User: What surface does this nanobody cover on its target, the PrpR N-terminal domain-containing protein of Clostridioides difficile?

Target: MKEILVIAPTKGTYEKSIHIVKKNKYTNIDVVFGNLKEGIPLAEKSINHGTRIIISRGGTYNMLKATYNIPIVEIKVDAYDIIKSYKEVKKFQRTIWNNWI

Starting nanobody: QVQLQESGGGLVQAGGSLRLSCAASGNTSSIIAMGWYRQAPGKEREFVAGIISDENIRYADSVKGRFTISRDNAKNTVYLQMNSLKPEDTAVYYCAVPVTRGNTLDGYKDYWGQGTQVTVSS

Predicted structure:
């Protein structure tokens, strides 16, 4: 399981998210399709297998944010927000490395 | 919060090997990365190795090729395999983990273990 998981709550968001991840060659992002009911089971399984950051949208985002104490990042407008979210994750990781090394 | 327990230290002959473990407990899903530092008597604590993911690993130049970091997320444990040990590797080894503040990327706090002694004799 990759360190970053996108839980896309609709087929449209899912397909666009896959396209964006492939186009930008993000090798550390997994994308799964899951509606509101599926969001918690998907998140739980993924966290147990190495996911540490979740990107999601709408009601799924709100429910994950209320349930978990790991970073949950919102897609506010559309799946193109994945690019912004990825940049924020990479900036955070660089901060960790800069403080450690 | 997070509690860390290192193990696997000890006395070993030069050229030998040791495997350090650091088991995390508590709020372990908030652990973004895991790392190892060491401190020899009279010296500053120095970075040894760190892992964010299998694709995002860093080593200090002094240990590259000899040490390997890995993690088991199901066990919330990070390992440091130390091969071809030298007397200058003698130090207390600490594991460290950054834990995010809440569920955002706005900041983090480092948690440290109590350390495990590694002594390499010639």

Model: It covers a largely hydrophobic helical stretch from Phe92 to Trp100, the neighbouring Pro71 and Val73, and a polar rim including Glu3, Arg52 and Lys65. Numbering is sequential along each chain, without an antibody scheme. All structures and outcomes here are computed, and none rests on experiment.

User: Is the binder's isoleucine 31 to leucine tolerated without loss of affinity?

Model: Yes, predicted affinity is about unchanged. This CDR1 residue hydrogen-bonds to the target's Arg52 through its backbone, which leucine does too. The starting design remains the current lead.

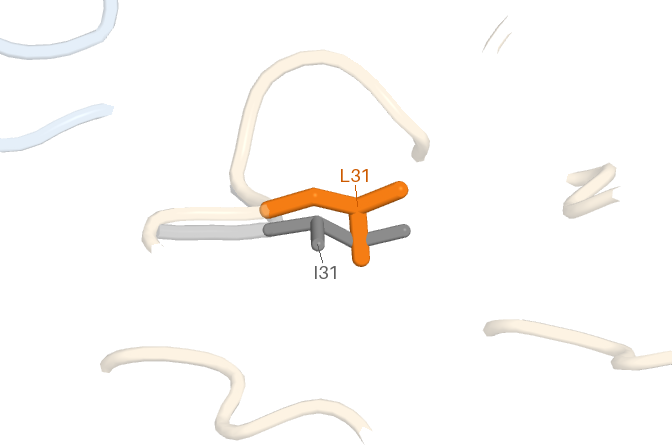
Isoleucine 31 to leucine, with old side chain gray and new orange; target residues, blue elsewhere, are too distant to draw. Here and below, any dashes link polar atoms that lie close in one sampled model; the text counts only contacts that most of the models share.

User: Would tyrosine 108 to phenylalanine make the complex more or less stable?

Model: About equally stable in the prediction. Either CDR3 ring rests against the target's Phe92 and Ile96. The hydroxyl's bond to target Asn99 disappears, but the ring adds contact with Thr95 and the binder's Asp110 bonds to Asn99, perhaps compensating.

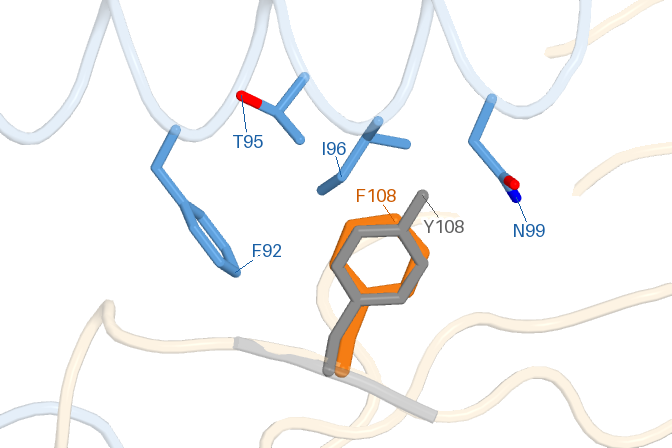
Tyrosine 108 to phenylalanine, with target Phe92, Thr95, Ile96 and Asn99.

User: Does a mutant combining serine 29 to arginine, isoleucine 32 to valine and glutamate 55 to asparagine bind less well than the current lead?

Model: Yes, it is predicted to bind less well. In the lead, CDR1's Ser29 only grazes the target, Ile32 meets its Pro71, Phe92 and Ile96, and CDR2's Glu55 bonds to its Thr27. The mutant has no reliable placement, and no single substitution can be blamed.

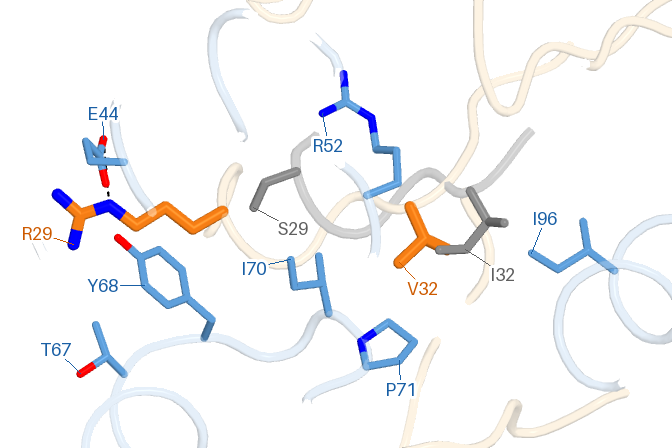
Isoleucine 32 to valine and serine 29 to arginine, with target residues including Glu44, Arg52, Pro71 and Ile96.

User: Do isoleucine 52 to valine, aspartate 54 to proline and arginine 58 to lysine together impair binding?

Model: Yes, predicted binding is severely impaired. In the lead's CDR2, Ile52 and Arg58 both touch the target's Trp97, while Asp54 has no lasting partner. The mutant settles into no convincing position, so contacts cannot explain the loss.

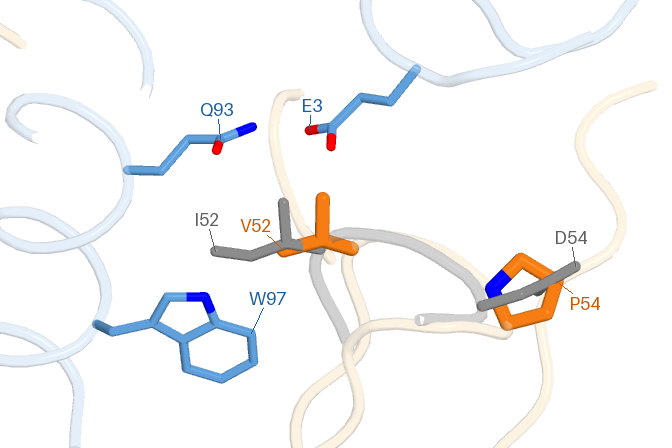
Isoleucine 52 to valine and aspartate 54 to proline, with target Glu3, Gln93 and Trp97.

User: Is asparagine 103 to valine tolerated?

Model: No, predicted affinity falls sharply, and the docking becomes uncertain. Asn103 in CDR3 hydrogen-bonds to the target's Lys65 and the backbones of Tyr68 and Ile72. Valine lacks a polar side chain and probably cannot sustain that network.

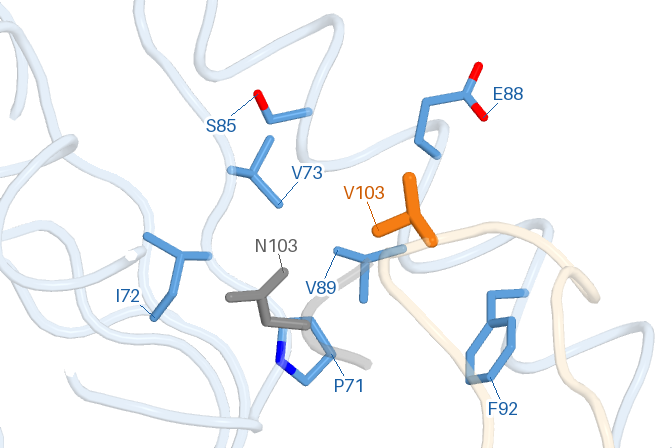
Asparagine 103 to valine, laid onto the earlier pose, with target residues including Pro71, Ile72, Val73 and Phe92.

User: What would leucine 105 to proline do to the complex's stability?

Model: The modelled complex is far less stable, with no dependable arrangement. Leu105 nestles among the target's Pro71, Val73, Glu88, Val89 and Phe92. Proline likely fills this patch poorly and may distort CDR3.

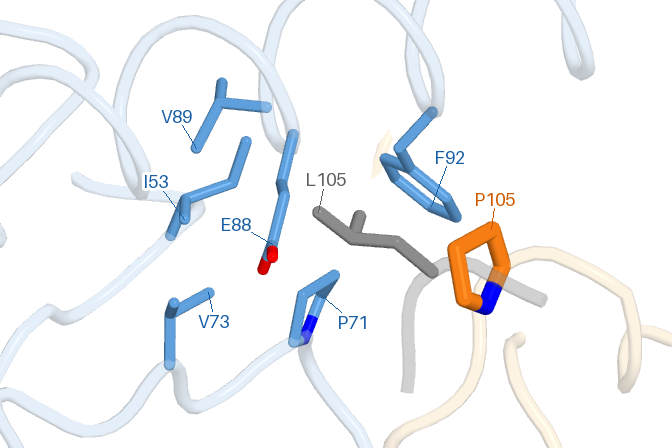
Leucine 105 to proline, with target Ile53, Pro71, Val73, Glu88, Val89 and Phe92.

User: Does the arginine 58 to tyrosine mutant bind less well?

Model: Yes, weaker binding is expected, and its placement is unclear. Arg58 lies along the target's Trp97 and Ile101. A flexible, positive side chain may suit that tryptophan better than a rigid ring does.

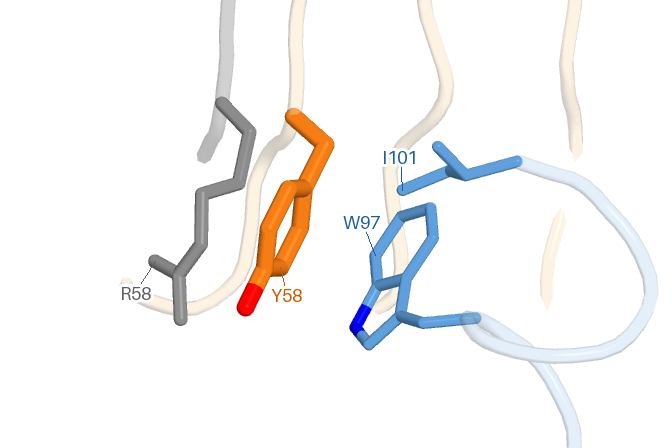
Arginine 58 to tyrosine, with target Trp97 and Ile101.

User: Do serine 30 to glycine, arginine 58 to lysine and proline 98 to alanine impair binding?

Model: No, predicted binding is left intact. Position 30 stays peripheral, lysine keeps the target's Trp97 and Ile101, and Ala98 in CDR3 keeps its Ile96 and Trp100. The binder's Ile32 and Ala96 also reach target Ile53 and Trp100 respectively, without net benefit.

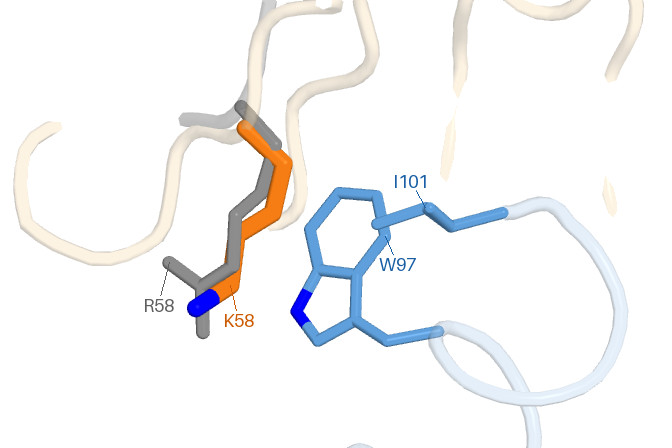
Arginine 58 to lysine, with target Trp97 and Ile101.

User: Is asparagine 103 to isoleucine tolerated?

Model: No, computed affinity drops. Isoleucine gives up the hydrogen bonds and moves to the target's Pro71, Val73, Glu88 and Phe92, while the binder's Thr100 and Leu105 lose Pro71. The new packing apparently cannot replace the polar anchor.

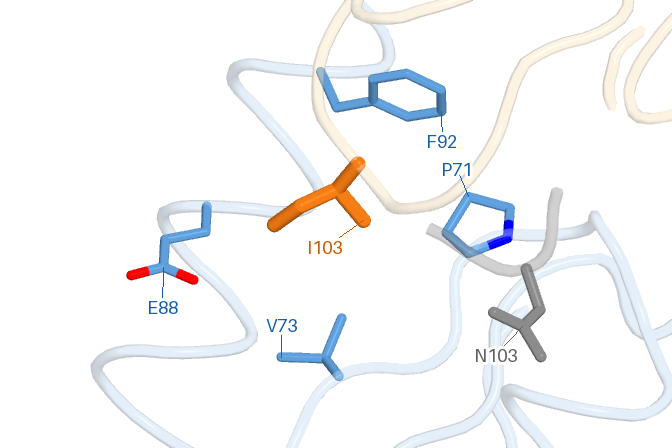
Asparagine 103 to isoleucine, with the old binder laid onto the new pose, beside target Pro71, Val73, Glu88 and Phe92.

User: Would serine 29 to asparagine, glutamate 55 to aspartate and arginine 58 to lysine make the complex more or less stable?

Model: About equally stable, as modelled. Asn29 leans on the target's Ile47, the shorter Asp55 loses the bond to its Thr27, and Lys58 preserves arginine's contacts.

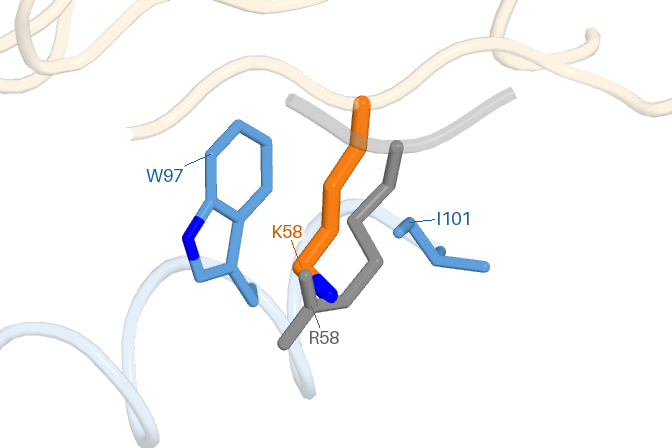
Arginine 58 to lysine, beside the target's Trp97 and Ile101.

User: Does the serine 53 to glycine mutant bind less well?

Model: Yes, predicted binding is weaker, with no well-defined placement. Ser53 hydrogen-bonds to the target's Glu3. Glycine removes the hydroxyl and may also loosen CDR2.

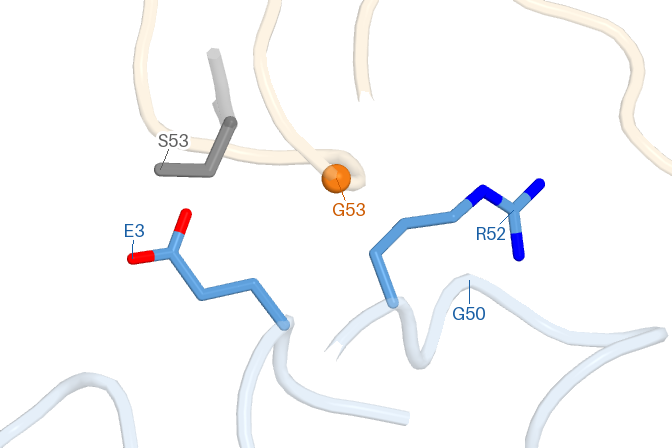
Serine 53 to glycine, with target Glu3, Gly50 and Arg52.

User: Does threonine 28 to serine impair binding?

Model: No, computed binding holds. This CDR1 threonine only brushes the target's Arg52, so little seems lost when serine makes no steady contact.

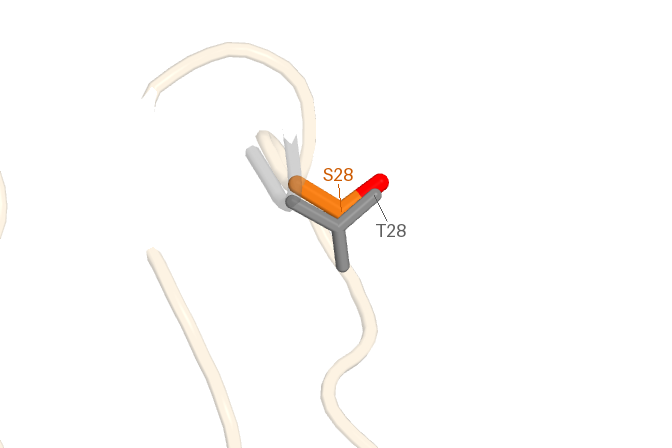
Threonine 28 to serine, with no target residue near enough to draw.

User: Is glycine 50 to leucine tolerated?

Model: No, predicted affinity collapses, and no credible complex emerges. The binder's Gly50, in CDR2, lies just beside the target's Trp97 and Trp100. Leucine probably takes space those rings need.

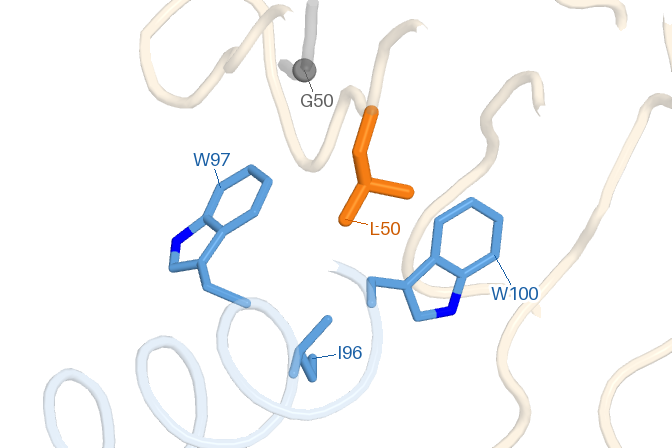
Glycine 50 to leucine, with target Ile96, Trp97 and Trp100.

User: Would isoleucine 51 to tryptophan change the complex's stability?

Model: Predicted stability is about the same. Isoleucine skims the target's Trp97, and tryptophan merely skims Trp97 and Trp100, suggesting this side chain points mostly away from the interface.

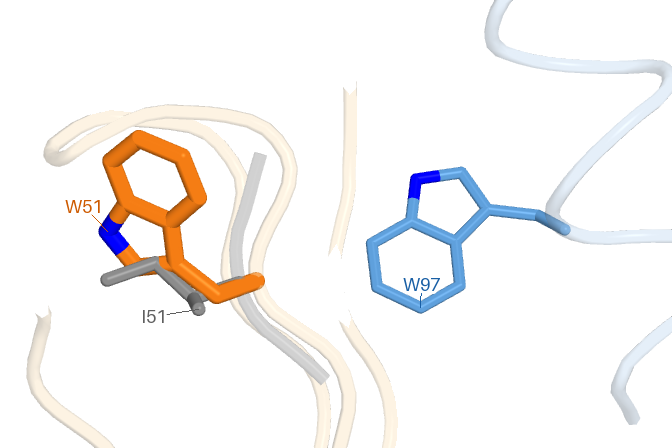
Isoleucine 51 to tryptophan, with target Trp97.

User: Does serine 29 to arginine alone bind less well than the current lead?

Model: No, it is predicted to bind better. Where serine hardly reaches the target, arginine forms a salt bridge with Glu44, hydrogen-bonds to Asn48 and lies against Ile47. Length and charge together probably explain why it helps, and the earlier triple mutant's loss likely involved its other substitutions. This becomes the current lead.

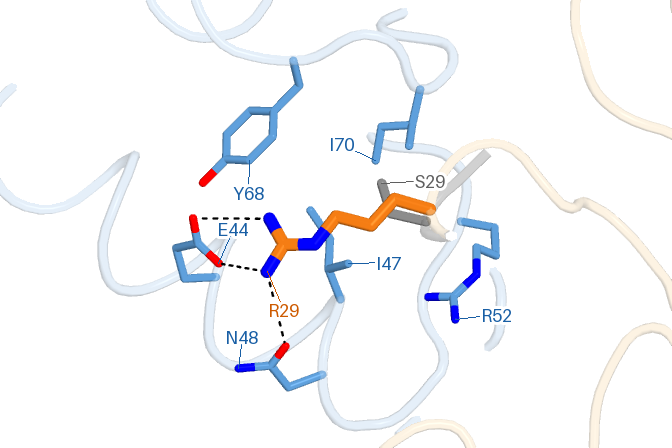
Serine 29 to arginine, with target residues including Glu44, Ile47 and Asn48.

User: Does adding proline 98 to alanine impair binding?

Model: No, it improves predicted binding. Alanine keeps the target's Trp100 but loses Ile96, while the binder's Ile32, Glu55 and Ala96 gain contacts with target Ile53, Thr27 and Trp100 respectively. The interface may settle more closely, though an earlier combination containing this substitution was neutral. The current lead now carries Arg29 and Ala98.

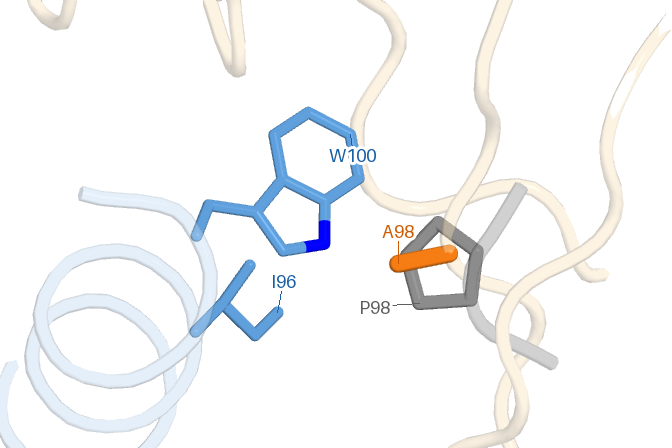
Proline 98 to alanine, with target Ile96 and Trp100.

User: Are isoleucine 52 to valine, aspartate 54 to proline and asparagine 56 to glutamate tolerated together?

Model: Yes, and predicted affinity even improves. Val52 adds contact with the target's Ile96 and a backbone bond to Gln93. Pro54 meets target Ile4, Asn28 and Val89, where aspartate had no steady partner. Glu56 keeps the bond to target Trp97 but loses that to Gln93. CDR2 gives up bonds to target Thr27 and Asn28, while framework Arg71 gains a salt bridge with target Glu3.

No substitution earns sole credit, and Val52 with Pro54 fared badly alongside Lys58 in the starting design, so context seems to matter. All three join the current lead.

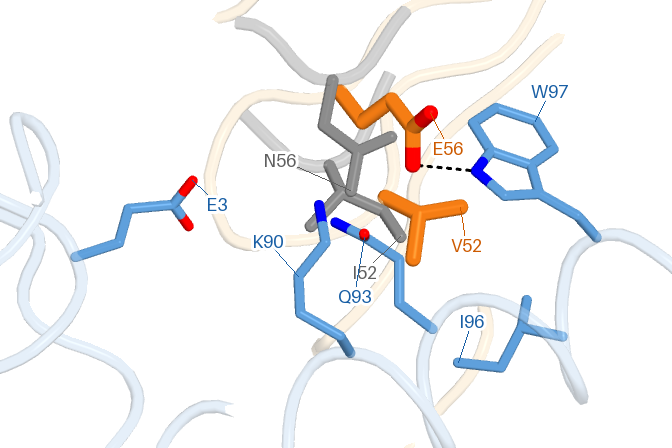
Isoleucine 52 to valine and asparagine 56 to glutamate, with target Glu3, Lys90, Gln93, Ile96 and Trp97.

User: Would asparagine 103 to tryptophan make the complex more or less stable?

Model: Far less stable in the prediction. Tryptophan abandons the hydrogen bonds for the target's Ile53, Pro71, Val73, Val89 and Phe92, largely the patch that the binder's Leu105 uses. As with valine and isoleucine, losing the polar anchor is the likely cause.

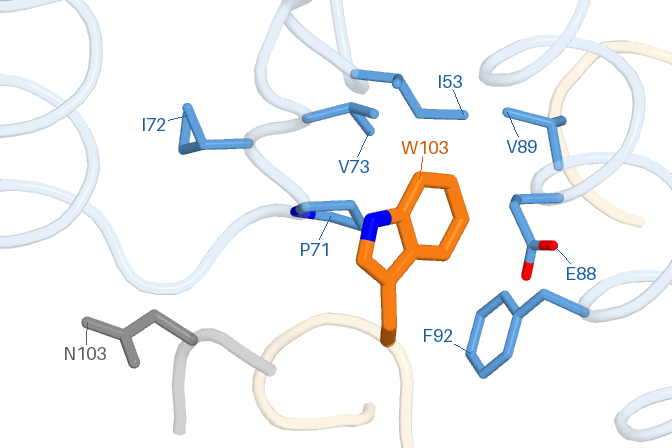
Asparagine 103 to tryptophan, with the old binder laid onto the new pose, beside target residues including Ile53, Pro71, Val73 and Phe92.

User: Which design is best overall?

Model: The one carrying Arg29, Val52, Pro54, Glu56 and Ala98. It is predicted to bind far better than the start, with a confidently modelled interface.

Final nanobody: QVQLQESGGGLVQAGGSLRLSCAASGNTRSIIAMGWYRQAPGKEREFVAGIVSPEEIRYADSVKGRFTISRDNAKNTVYLQMNSLKPEDTAVYYCAVAVTRGNTLDGYKDYWGQGTQVTVSS

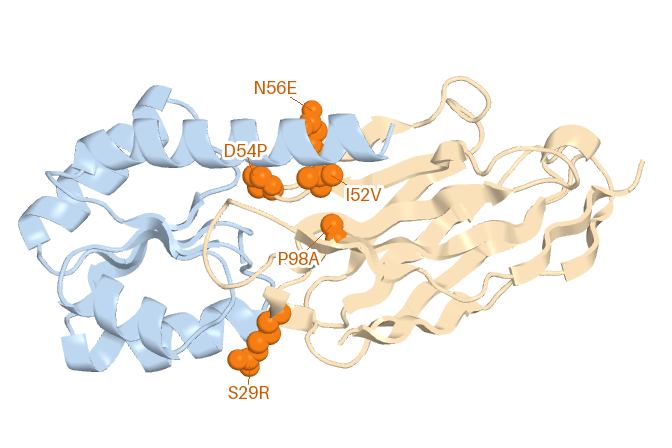
The final complex, target pale blue and binder pale orange, with side chains that differ from the start as orange spheres.

User: What does this target want from a binder?

Model: The predictions favor hydrophobic cover for its Phe92, Ile96, Trp97 and Trp100. In the binder, that means Ile32, Leu105 and an aromatic at 108, with framework Tyr37 and Phe47 against the tryptophans, small residues at 50 and 98, and arginine or lysine at 58.

Around the rim, they favor Asn103 for the target's Lys65 and nearby backbone, Ser53 for its Glu3 and Arg29 for its Glu44. Val52, Pro54 and Glu56 are supported only as a set, while binder positions 28, 31 and 51 accept the changes tried. The predictions argue against hydrophobic residues at 103, proline at 105, bulk at 50, glycine at 53 and tyrosine at 58.